# An antibody Fv against a Deinococcus DUF1795 protein

A phenylalanine on a glycine-rich helix marked this site on a DUF1795 domain-containing protein from Deinococcus.

Target: MVVAPGTPPPAVLQLFFAPYQSEGNGTAALKEFIGGVEESLTGGGQATLKRISSRPRTVGGIKGTERLYNLTLNANGAVVRLQYWYGLSKRNLLSVQFTTGPATSASQKTVFDKTLSSLKIK

Starting Fv: VH: EVQLQQSGAELVKPGASVKLSCKASGYTFTNYNMHWVKQRPGRGLEWIGRIDPKNGDTKYNLKFKSKATLTVDKPSSTAYMQLSSLTSEDSAVYYCARIFNLLFEVDDYWGQGTTLTVSS VL: QAVVTQESALTTSPGETVTLTCRSSTGAVLIYRNVNWVQEKPRHLFTGLIGGTSNRVPGVPARFSGSLIGNKAALTITGAQTEDEAIYFCALLYRKQWVFGGGTKLTVL

Folding the sequences together gives this model.
């Protein structure tokens, strides 16, 4: 997907999972994963990430963390809204990532929240 | 079409400084960071640093922080890298590159490289 | 201090599928890092192929794909061609710095 300056991005939902290799319960691996995702969102200094909130949230029966972000594109000041969930299940790092434009409508937020609540992760 | 045109080869003596240039065309210069990369035969690639042309903000690989200085000239859409206190270890090909990696969008353009030879 | 490791050389044949890998010394969890792949052909011709681990740069042939396999990043060439003979570098973004691997020389015979 290519986002042109001045054009609102379409709403995008992505699912991500990958194994971790560290031993133990994976709490440190999850923390490192979240930090790595947040670092990568800045594009090596091409955007500024602001965390708006962080709260527990269960998705697909898996306890995890939901974070809301504003991502400001440094080139033109446009703001992209990100609603990311991060979780851990059976040695897999999981993320559900929702990306919208600067003015997320109440209906878009409602649809996304219902989608998260209906997900089944096996 | 995006083009990055680098300055010509340089032959310099140890202890000198050199300023390499990278002229950008085909895009809005201030919208993208400019990266610099060093290549020595058999040693692969080393990232030197990058500059945000909009405000001059820089990040450097720690190895190069006292060696390289990155600047831009917005009116000419030109990025510069000055290398100081040259030694034979600085003999290499140097590239500028426009690397864009944001969300789901990627773009990657490289200059043709500038060969620097430091010789007594 | 991150060290990025790649195979030094691989050999394939036209029409075969080949996978190049990229591993980081700082951990097995490459999935959150931004991984780029670039191709170097003779006369210092560099072409970006993949960024963001799996996103193909516009204009790059569809036979090139990026992915994660286990704790490594991977570049797969499905149906290698003779013009794919080149050196392939991976780079990962770690703490706002790009770290390159040593490069893989791919020979297509």
């Amino acid at each position: 997907m290519v986002v042109a300056p001045g054009t609102p991005p379409p709403a995008v939902l992505q699912l991500f999972f990958a194994p971790y290799q560290s031993e133990g319960n994976g709490t440190a691996a999850l923390k490192e994963f979240i930090g790595g995702v947040e670092e990568s969102l800045t594009g090596g200094g091409q955007a500024t990430l602001k965390r708006i909130s962080s709260r527990p949230r269960t998705v697909g029966g898996i306890k995890g963390t939901e974070r809301l972000y504003n991502l400001t594109l440094n080139a033109n000041g446009a703001v992209v809204r990100l609603q990311y969930w991060y979780g851990l299940s059976k040695r897999n790092l999981l993320s559900v990532q929702f990306t919208t434009g600067p003015a997320t409508s109440a209906s878009q937020k409602t649809v996304f929240d219902k989608t998260l609540s209906s997900l089944k992760i096996k | 079409e995006v083009q990055l045109q680098q300055s010509g080869a340089e032959l310099v003596k140890p202890g000198a400084s050199v300023k390499l240039s990278c002229k950008a065309s085909g895009y809005t210069f201030t919208n993208y960071n400019m990266h610099w990369v060093k290549q020595r035969p058999g040693r692969g690639l080393e990232w030197i640093g990058r500059i945000d042309p909009k405000n001059g903000d820089t990040k450097y690989n720690l190895k190069f922080k006292s060696k390289a200085t990155l600047t831009v000239d917005k009116p000419s859409s030109t990025a510069y890298m000055q290398l100081s206190s040259l030694t034979s270890e600085d003999s290499a090909v140097y590239y500028c590159a426009r690397i864009f990696n944001l969300l789901f969008e990627v773009d990657d353009y490289w200059g043709q490289g500038t060969t620097l030879t430091v010789s007594s | 201090q991150a060290v990025v490791t790649q195979e030094s050389a691989l050999t394939t044949s036209p029409g075969e599928t080949v996978t190049l890998t990229c591993r980081s010394s700082t951990g097995a969890v490459l999935i959150y890092r931004n991984v780029n792949w670039v191709q170097e052909k003779p006369r210092h011709l560099f072409t970006g192929l993949i960024g963001g681990t799996s996103n193909r740069v516009p204009g790059v042939p569809a036979r090139f794909s990026g992915s994660l396999i286990g704790n490594k990043a991977a570049l797969t060439i499905t149906g290698a061609q003779t013009e794919d003979e080149a050196i392939y570098f991976c780079a990962l973004l770690y703490r706002k710095q790009w770290v390159f691997g040593g490069g893989t020389k791919l020979t297509v015979l």

Binder residues carry H: (heavy) or L: (light), target residues have no prefix, and numbering is sequential along each chain. All structures and binding outcomes were computed, and only experiments could confirm them.

Initially, CDR-L1 lay against that phenylalanine, Phe33, while CDR-H3 reached Gln46, Leu71, Leu73, Val80 and the target's N-terminus. Each candidate was made from the working design, the best so far, and only improvements were carried forward.

## The CDR-H3 loop

Candidate 1 put leucine in place of H:Phe100 and alanine in place of H:Leu102, and predicted binding was down. The original residues had rested on Gln46 and on Ala47 and Leu73, respectively. No reliable pose emerged, but smaller side chains plausibly covered this surface less well.

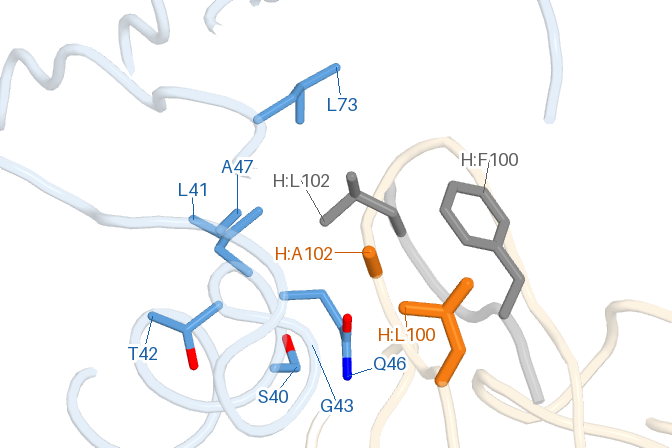
Leucine at H:100 and alanine at H:102 near Gln46 and Leu73, with old side chains gray, new ones orange and target residues blue. Here and below, any dashes link polar atoms that lie close in one sampled model; the text counts only contacts that most of the models share.

Arginine in place of H:Leu102 and leucine in place of H:Phe104 left the modelled hold far looser. The binder could not be placed confidently. A charge near Leu73, or losing the ring against Val12 and Gln14, may have been responsible.

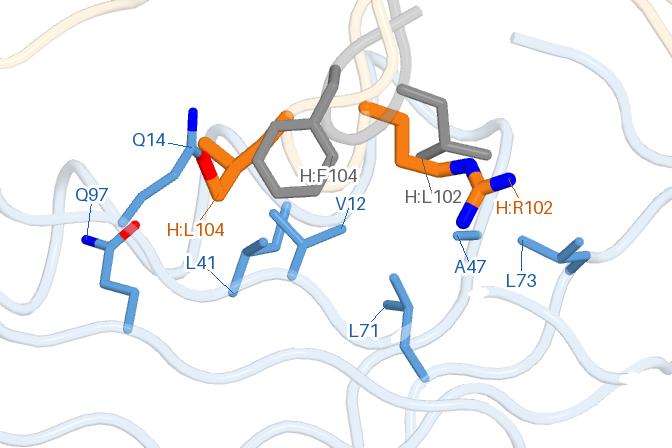
Arginine at H:102 and leucine at H:104 near Val12, Gln14 and Leu73.

## CDR-L1 and CDR-H2

With leucine in place of L:Ile31 and tryptophan in place of L:Tyr32, candidate 3 was predicted to bind about as well as the working design. Both original residues had touched Phe33. The leucine made no lasting contact, while the tryptophan spread across Phe16, Phe33 and Val37, so the effects may have cancelled. Neither mutation was kept.

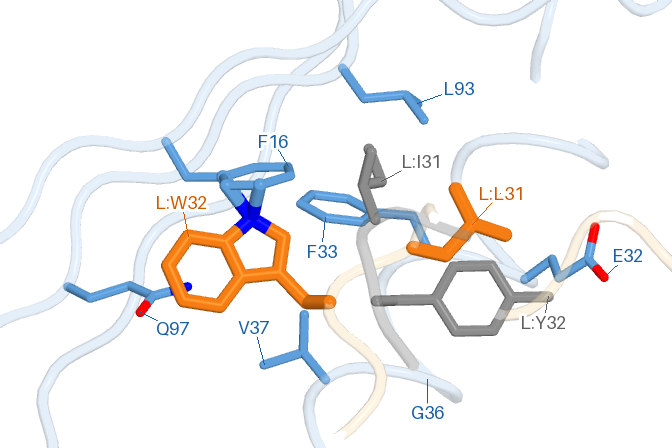
Leucine at L:31 and tryptophan at L:32 near Phe16, Phe33 and Val37.

For arginine in place of H:Lys54 and glycine in place of L:Tyr32, computed binding was up. The H:54 hydrogen bond moved from the backbone of Ala75 to that of Asn74. Glycine gave up Phe33, but its backbone hydrogen-bonded to Ser40 and the Val37 backbone. L:Arg33 gained a salt bridge with Glu39, and L:Asn34 a hydrogen bond to Ser40. Removing the ring perhaps let the loop approach the helix. Both mutations were kept.

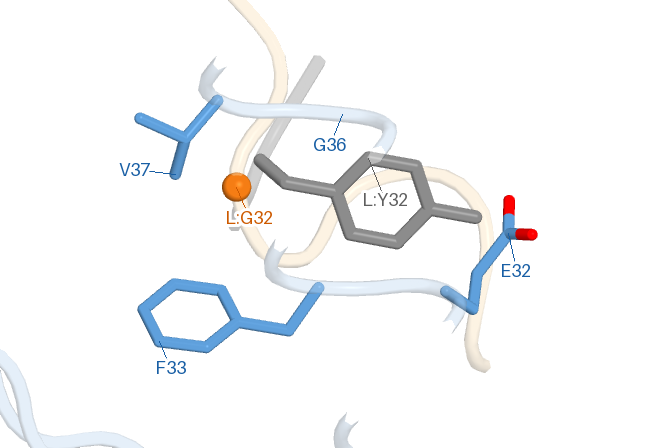
Glycine at L:32 near Phe33, Gly36 and Val37.

## CDR-H3 and the target strands

Tyrosine in place of H:Phe100 and tryptophan in place of H:Leu102 tightened the predicted hold. In a shifted pose, tyrosine retained Gln46, reached Pro5 and hydrogen-bonded to the Gly6 backbone. Tryptophan kept Leu73 and traded Gln46 and Ala47 for Gly6, Leu71 and Val80. Its broad ring probably suited this hydrophobic patch, although neither mutation was tested alone. Both entered the working design, despite the loss of the L:Gly32 bond to Val37.

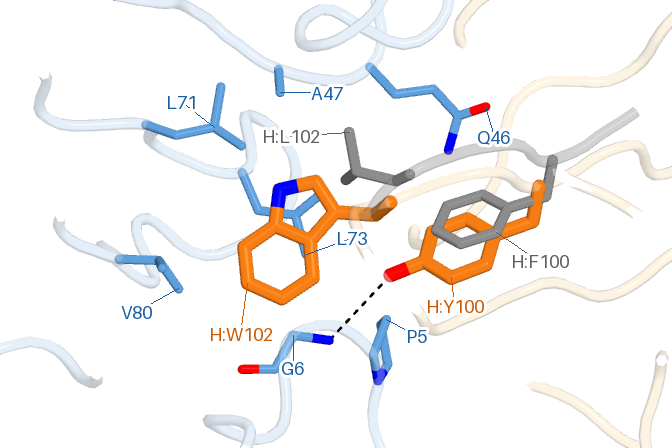
Tyrosine at H:100 and tryptophan at H:102 near Pro5, Gly6, Leu71 and Val80.

## Around the N-terminal loop and the helix

With glycine in place of H:Thr30 and leucine in place of L:Ile31, candidate 6 was a far weaker predicted binder. H:30 only grazed Ala75 either way, while L:31 moved from Gly36 and Val37 to Phe33. Elsewhere, H:Asn31 and H:Tyr100 left Pro5, and H:Trp102 left Leu71. Glycine's flexibility or leucine's different branching may have unsettled the fit, though the same leucine had appeared in the neutral candidate 3.

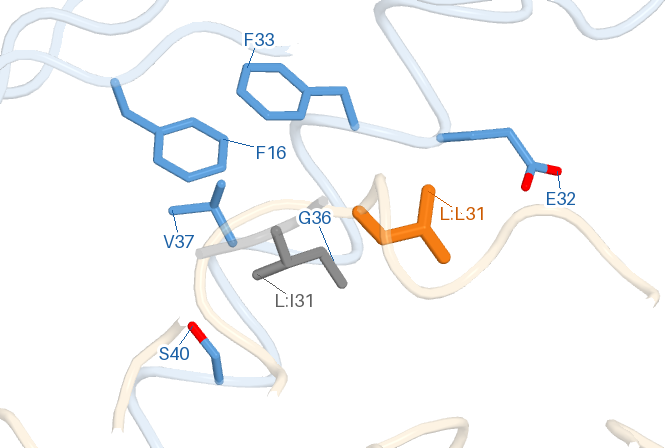
Leucine at L:31 near Phe33, Gly36 and Val37.

For aspartate in place of both H:Asn31 and H:Tyr100, with lysine in place of L:Arg95, expected binding was sharply down. Both heavy-chain residues had lain on Pro5, whereas the arginine had only brushed Glu39. No dependable pose resulted, but carboxylates would likely be poor partners for a nonpolar proline ring.

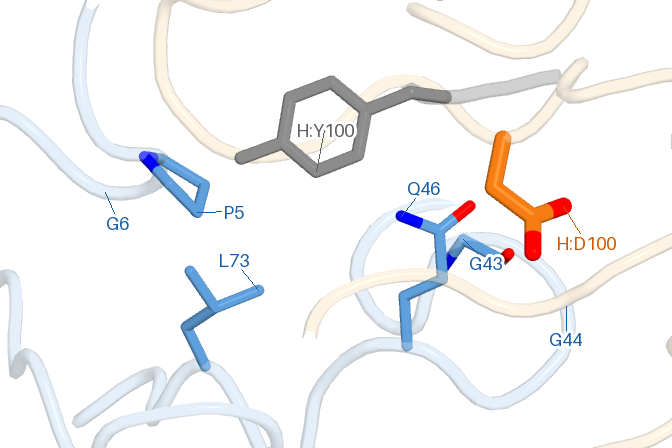
Aspartate at H:100, overlaid on the working design's pose, near Pro5, Gly6 and Gln46.

Threonine in place of H:Tyr32 and leucine in place of L:Ile31 left the computed hold much looser. The tyrosine had covered Pro5, and the isoleucine Gly36 and Val37. With the new pose uncertain, the contacts could not show which mutation mattered more.

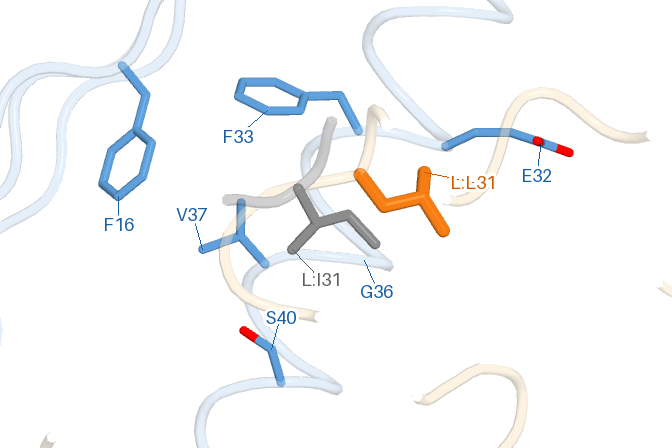
Leucine at L:31 near Phe16, Phe33 and Val37.

Candidate 9, with glycine in place of H:Tyr100 and lysine in place of L:Gly32, was modelled as a much weaker binder. It removed the ring against Pro5 and Gln46 and put a long, charged side chain where glycine had skimmed Phe16. Either could have hurt, and there was no trustworthy pose to consult.

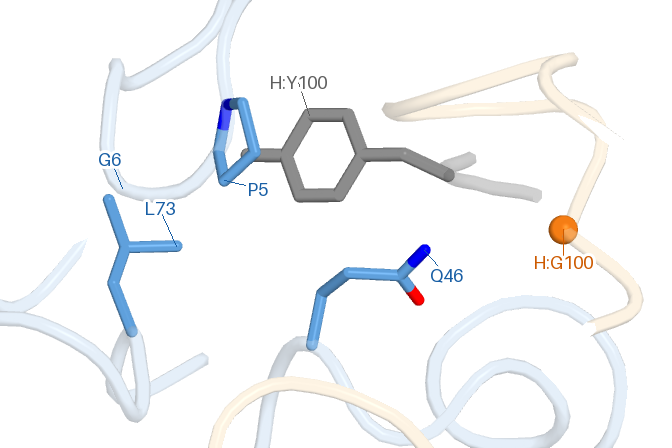
Glycine at H:100 near Pro5, Gly6 and Gln46.

For tyrosine in place of H:Asn31, glutamate in place of H:Asp108 and threonine in place of L:Ser54, predicted binding was up. Tyrosine extended the Pro5 contact to Ala4, while the other positions had no stable target contact before or after. H:Leu103 gained Pro9, L:Ile31 gained target Leu93, and L:Gly32 recovered its Val37 bond, though H:Phe104 left Thr99. The new ring offered the most direct explanation, but indirect effects remained possible. All three mutations were carried forward.

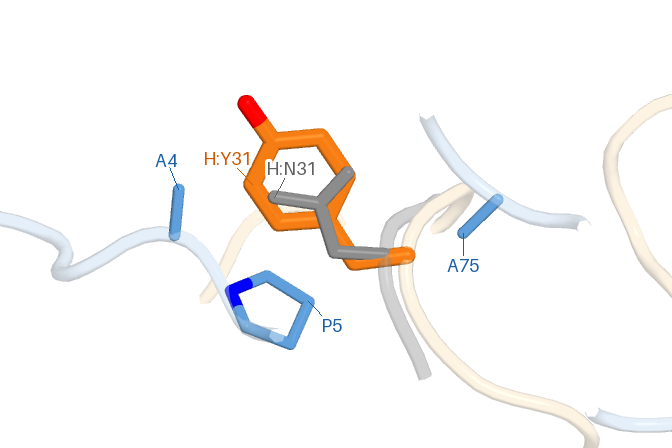
Tyrosine at H:31 near Ala4, Pro5 and Ala75.

## The Asn74 loop and its surroundings

Lysine in place of H:Arg54, phenylalanine in place of H:Tyr100 and leucine in place of H:Trp102 loosened the modelled hold. Lysine still bonded to the Asn74 backbone, but phenylalanine lost Pro5, and leucine fell back to Gln46, Ala47 and Leu73. New light-chain hydrogen bonds to Ser40 apparently did not compensate.

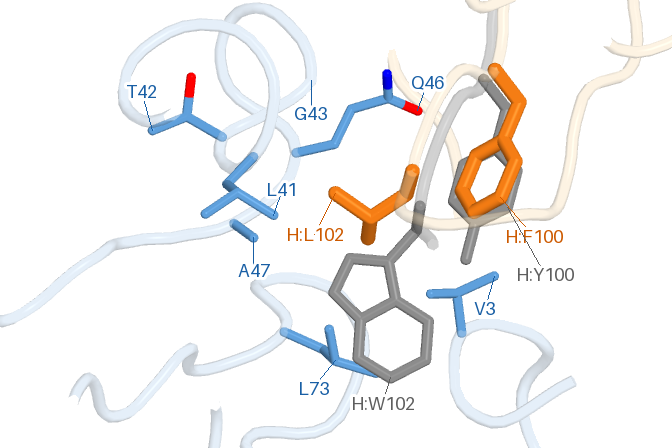
Phenylalanine at H:100 and leucine at H:102 near Gln46, Ala47 and Leu73.

With leucine in place of H:Tyr27, threonine in place of H:Arg54 and lysine in place of L:Ala28, candidate 12 was a far weaker computed binder. H:27 lost a faint touch on Val2, and lysine only grazed Glu32, where alanine had packed. Threonine, perhaps too short, lost the Asn74 hydrogen bond. The pose shifted, taking CDR-H1 off Ala4 and Pro5.

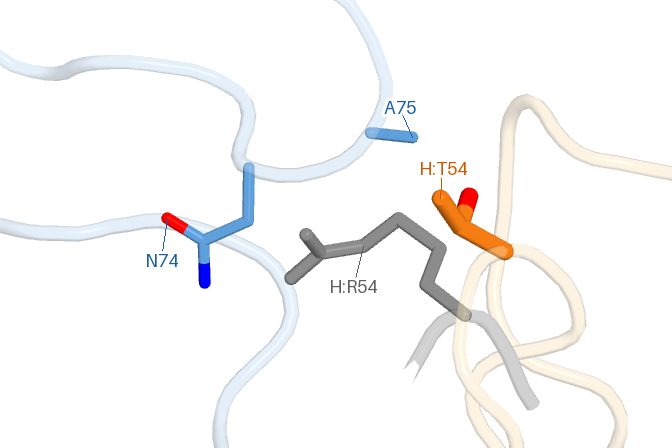
Threonine at H:54 near Asn74 and Ala75.

For lysine in place of H:Arg54, leucine in place of H:Trp102 and tyrosine in place of L:Gly32, predicted binding was steeply down. Lysine bonded to the Asn74 and Ala75 backbones, but leucine again missed Gly6, Leu71 and Val80. Tyrosine lay along the helix without the Val37 backbone bond, and L:Ile31 left Phe33. Candidate 11 shared both heavy-chain mutations and fell less, suggesting that bulk at L:32 added to the cost.

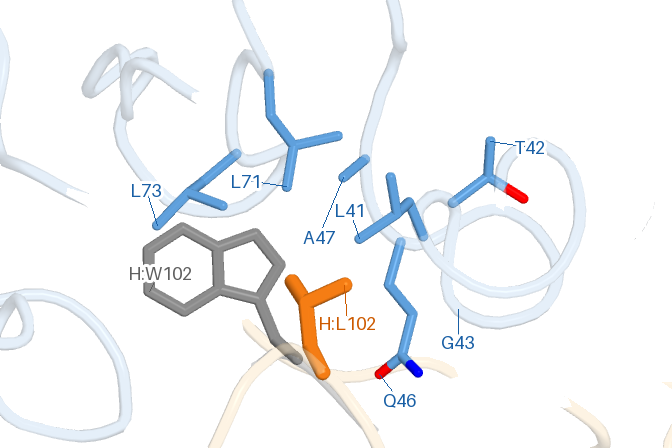
Leucine at H:102 near Ala47, Leu71 and Leu73.

## The polar contacts at Glu39 and Thr7

Asparagine in place of H:Tyr27, histidine in place of L:Arg33 and phenylalanine in place of L:Leu93 left the expected hold far looser. The tyrosine had hardly met Val2, but the arginine had formed salt bridges with Glu32 and Glu39, and the leucine had fitted against Glu39, Gly43 and Gly44. The pose was unresolved, so lost charge pairing and crowding remained conjectures.

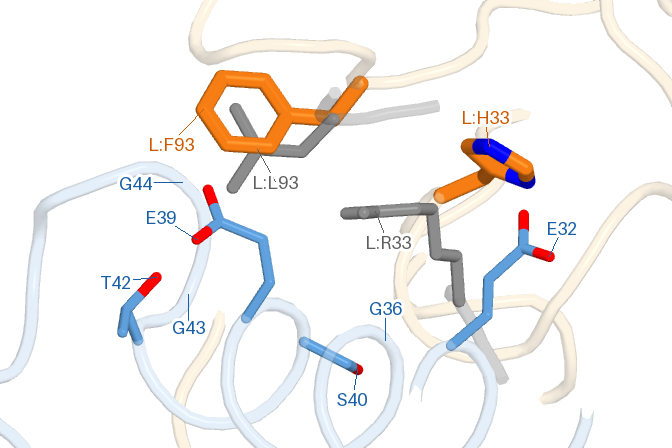
Histidine at L:33 and phenylalanine at L:93 near Glu32, Glu39 and Gly44.

With glycine in place of H:Glu105 and leucine in place of L:Tyr94, candidate 15 was a much weaker predicted binder. L:94 was marginal to the interface before and after. Glycine lost the glutamate's hydrogen bonds to the Gly6 and Thr7 backbones, and the pose shifted, suggesting that those bonds had helped anchor CDR-H3.

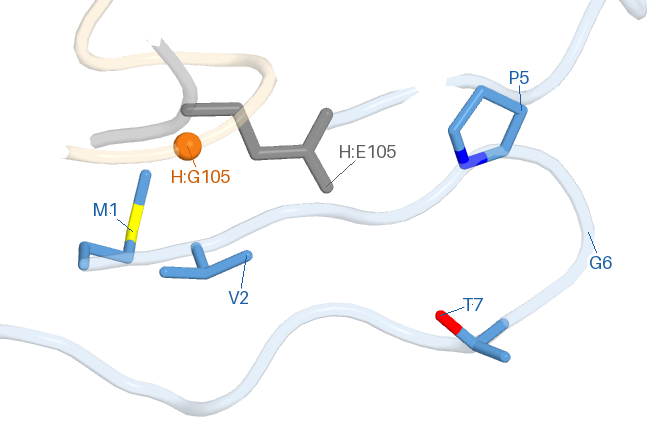
Glycine at H:105 near Met1, Gly6 and Thr7.

## The whole interface

The best design was candidate 10, predicted to bind far better than the start, with a confidently modelled interface. It combined the mutations to H:Tyr31, H:Arg54, H:Tyr100, H:Trp102, H:Glu108, L:Gly32 and L:Thr54.

Final Fv: VH: EVQLQQSGAELVKPGASVKLSCKASGYTFTYYNMHWVKQRPGRGLEWIGRIDPRNGDTKYNLKFKSKATLTVDKPSSTAYMQLSSLTSEDSAVYYCARIYNWLFEVDEYWGQGTTLTVSS VL: QAVVTQESALTTSPGETVTLTCRSSTGAVLIGRNVNWVQEKPRHLFTGLIGGTTNRVPGVPARFSGSLIGNKAALTITGAQTEDEAIYFCALLYRKQWVFGGGTKLTVL

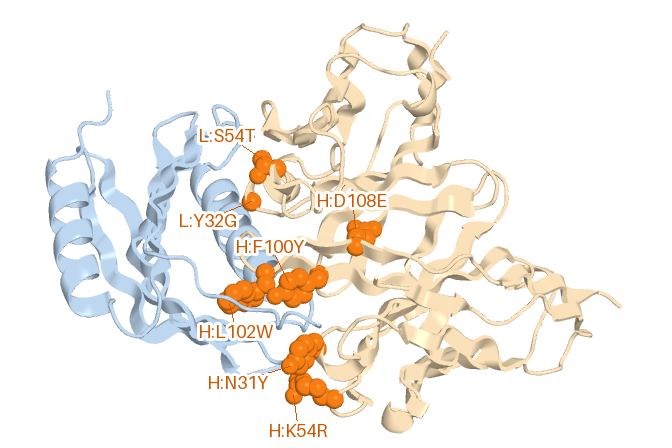
The final complex, with the target pale blue, the binder pale orange and mutated side chains as orange spheres.

Because mutations came in groups, individual preferences were inferred. The predictions favored a large hydrophobic CDR-H3 tip, with H:Trp102 and H:Leu103 on Leu71 and Val80, and H:Phe104 on Val12. They also favored tyrosines at H:31, H:32 and H:100 around Pro5, and long polar side chains, H:Arg54 and H:Glu105, reaching the target backbone. Along the helix, they favored isoleucine at L:31, glycine at L:32 and arginine at L:33 facing Glu32 and Glu39. They went against small or charged residues at H:100 and H:102, restoring bulk at L:32, and shortening the polar anchors.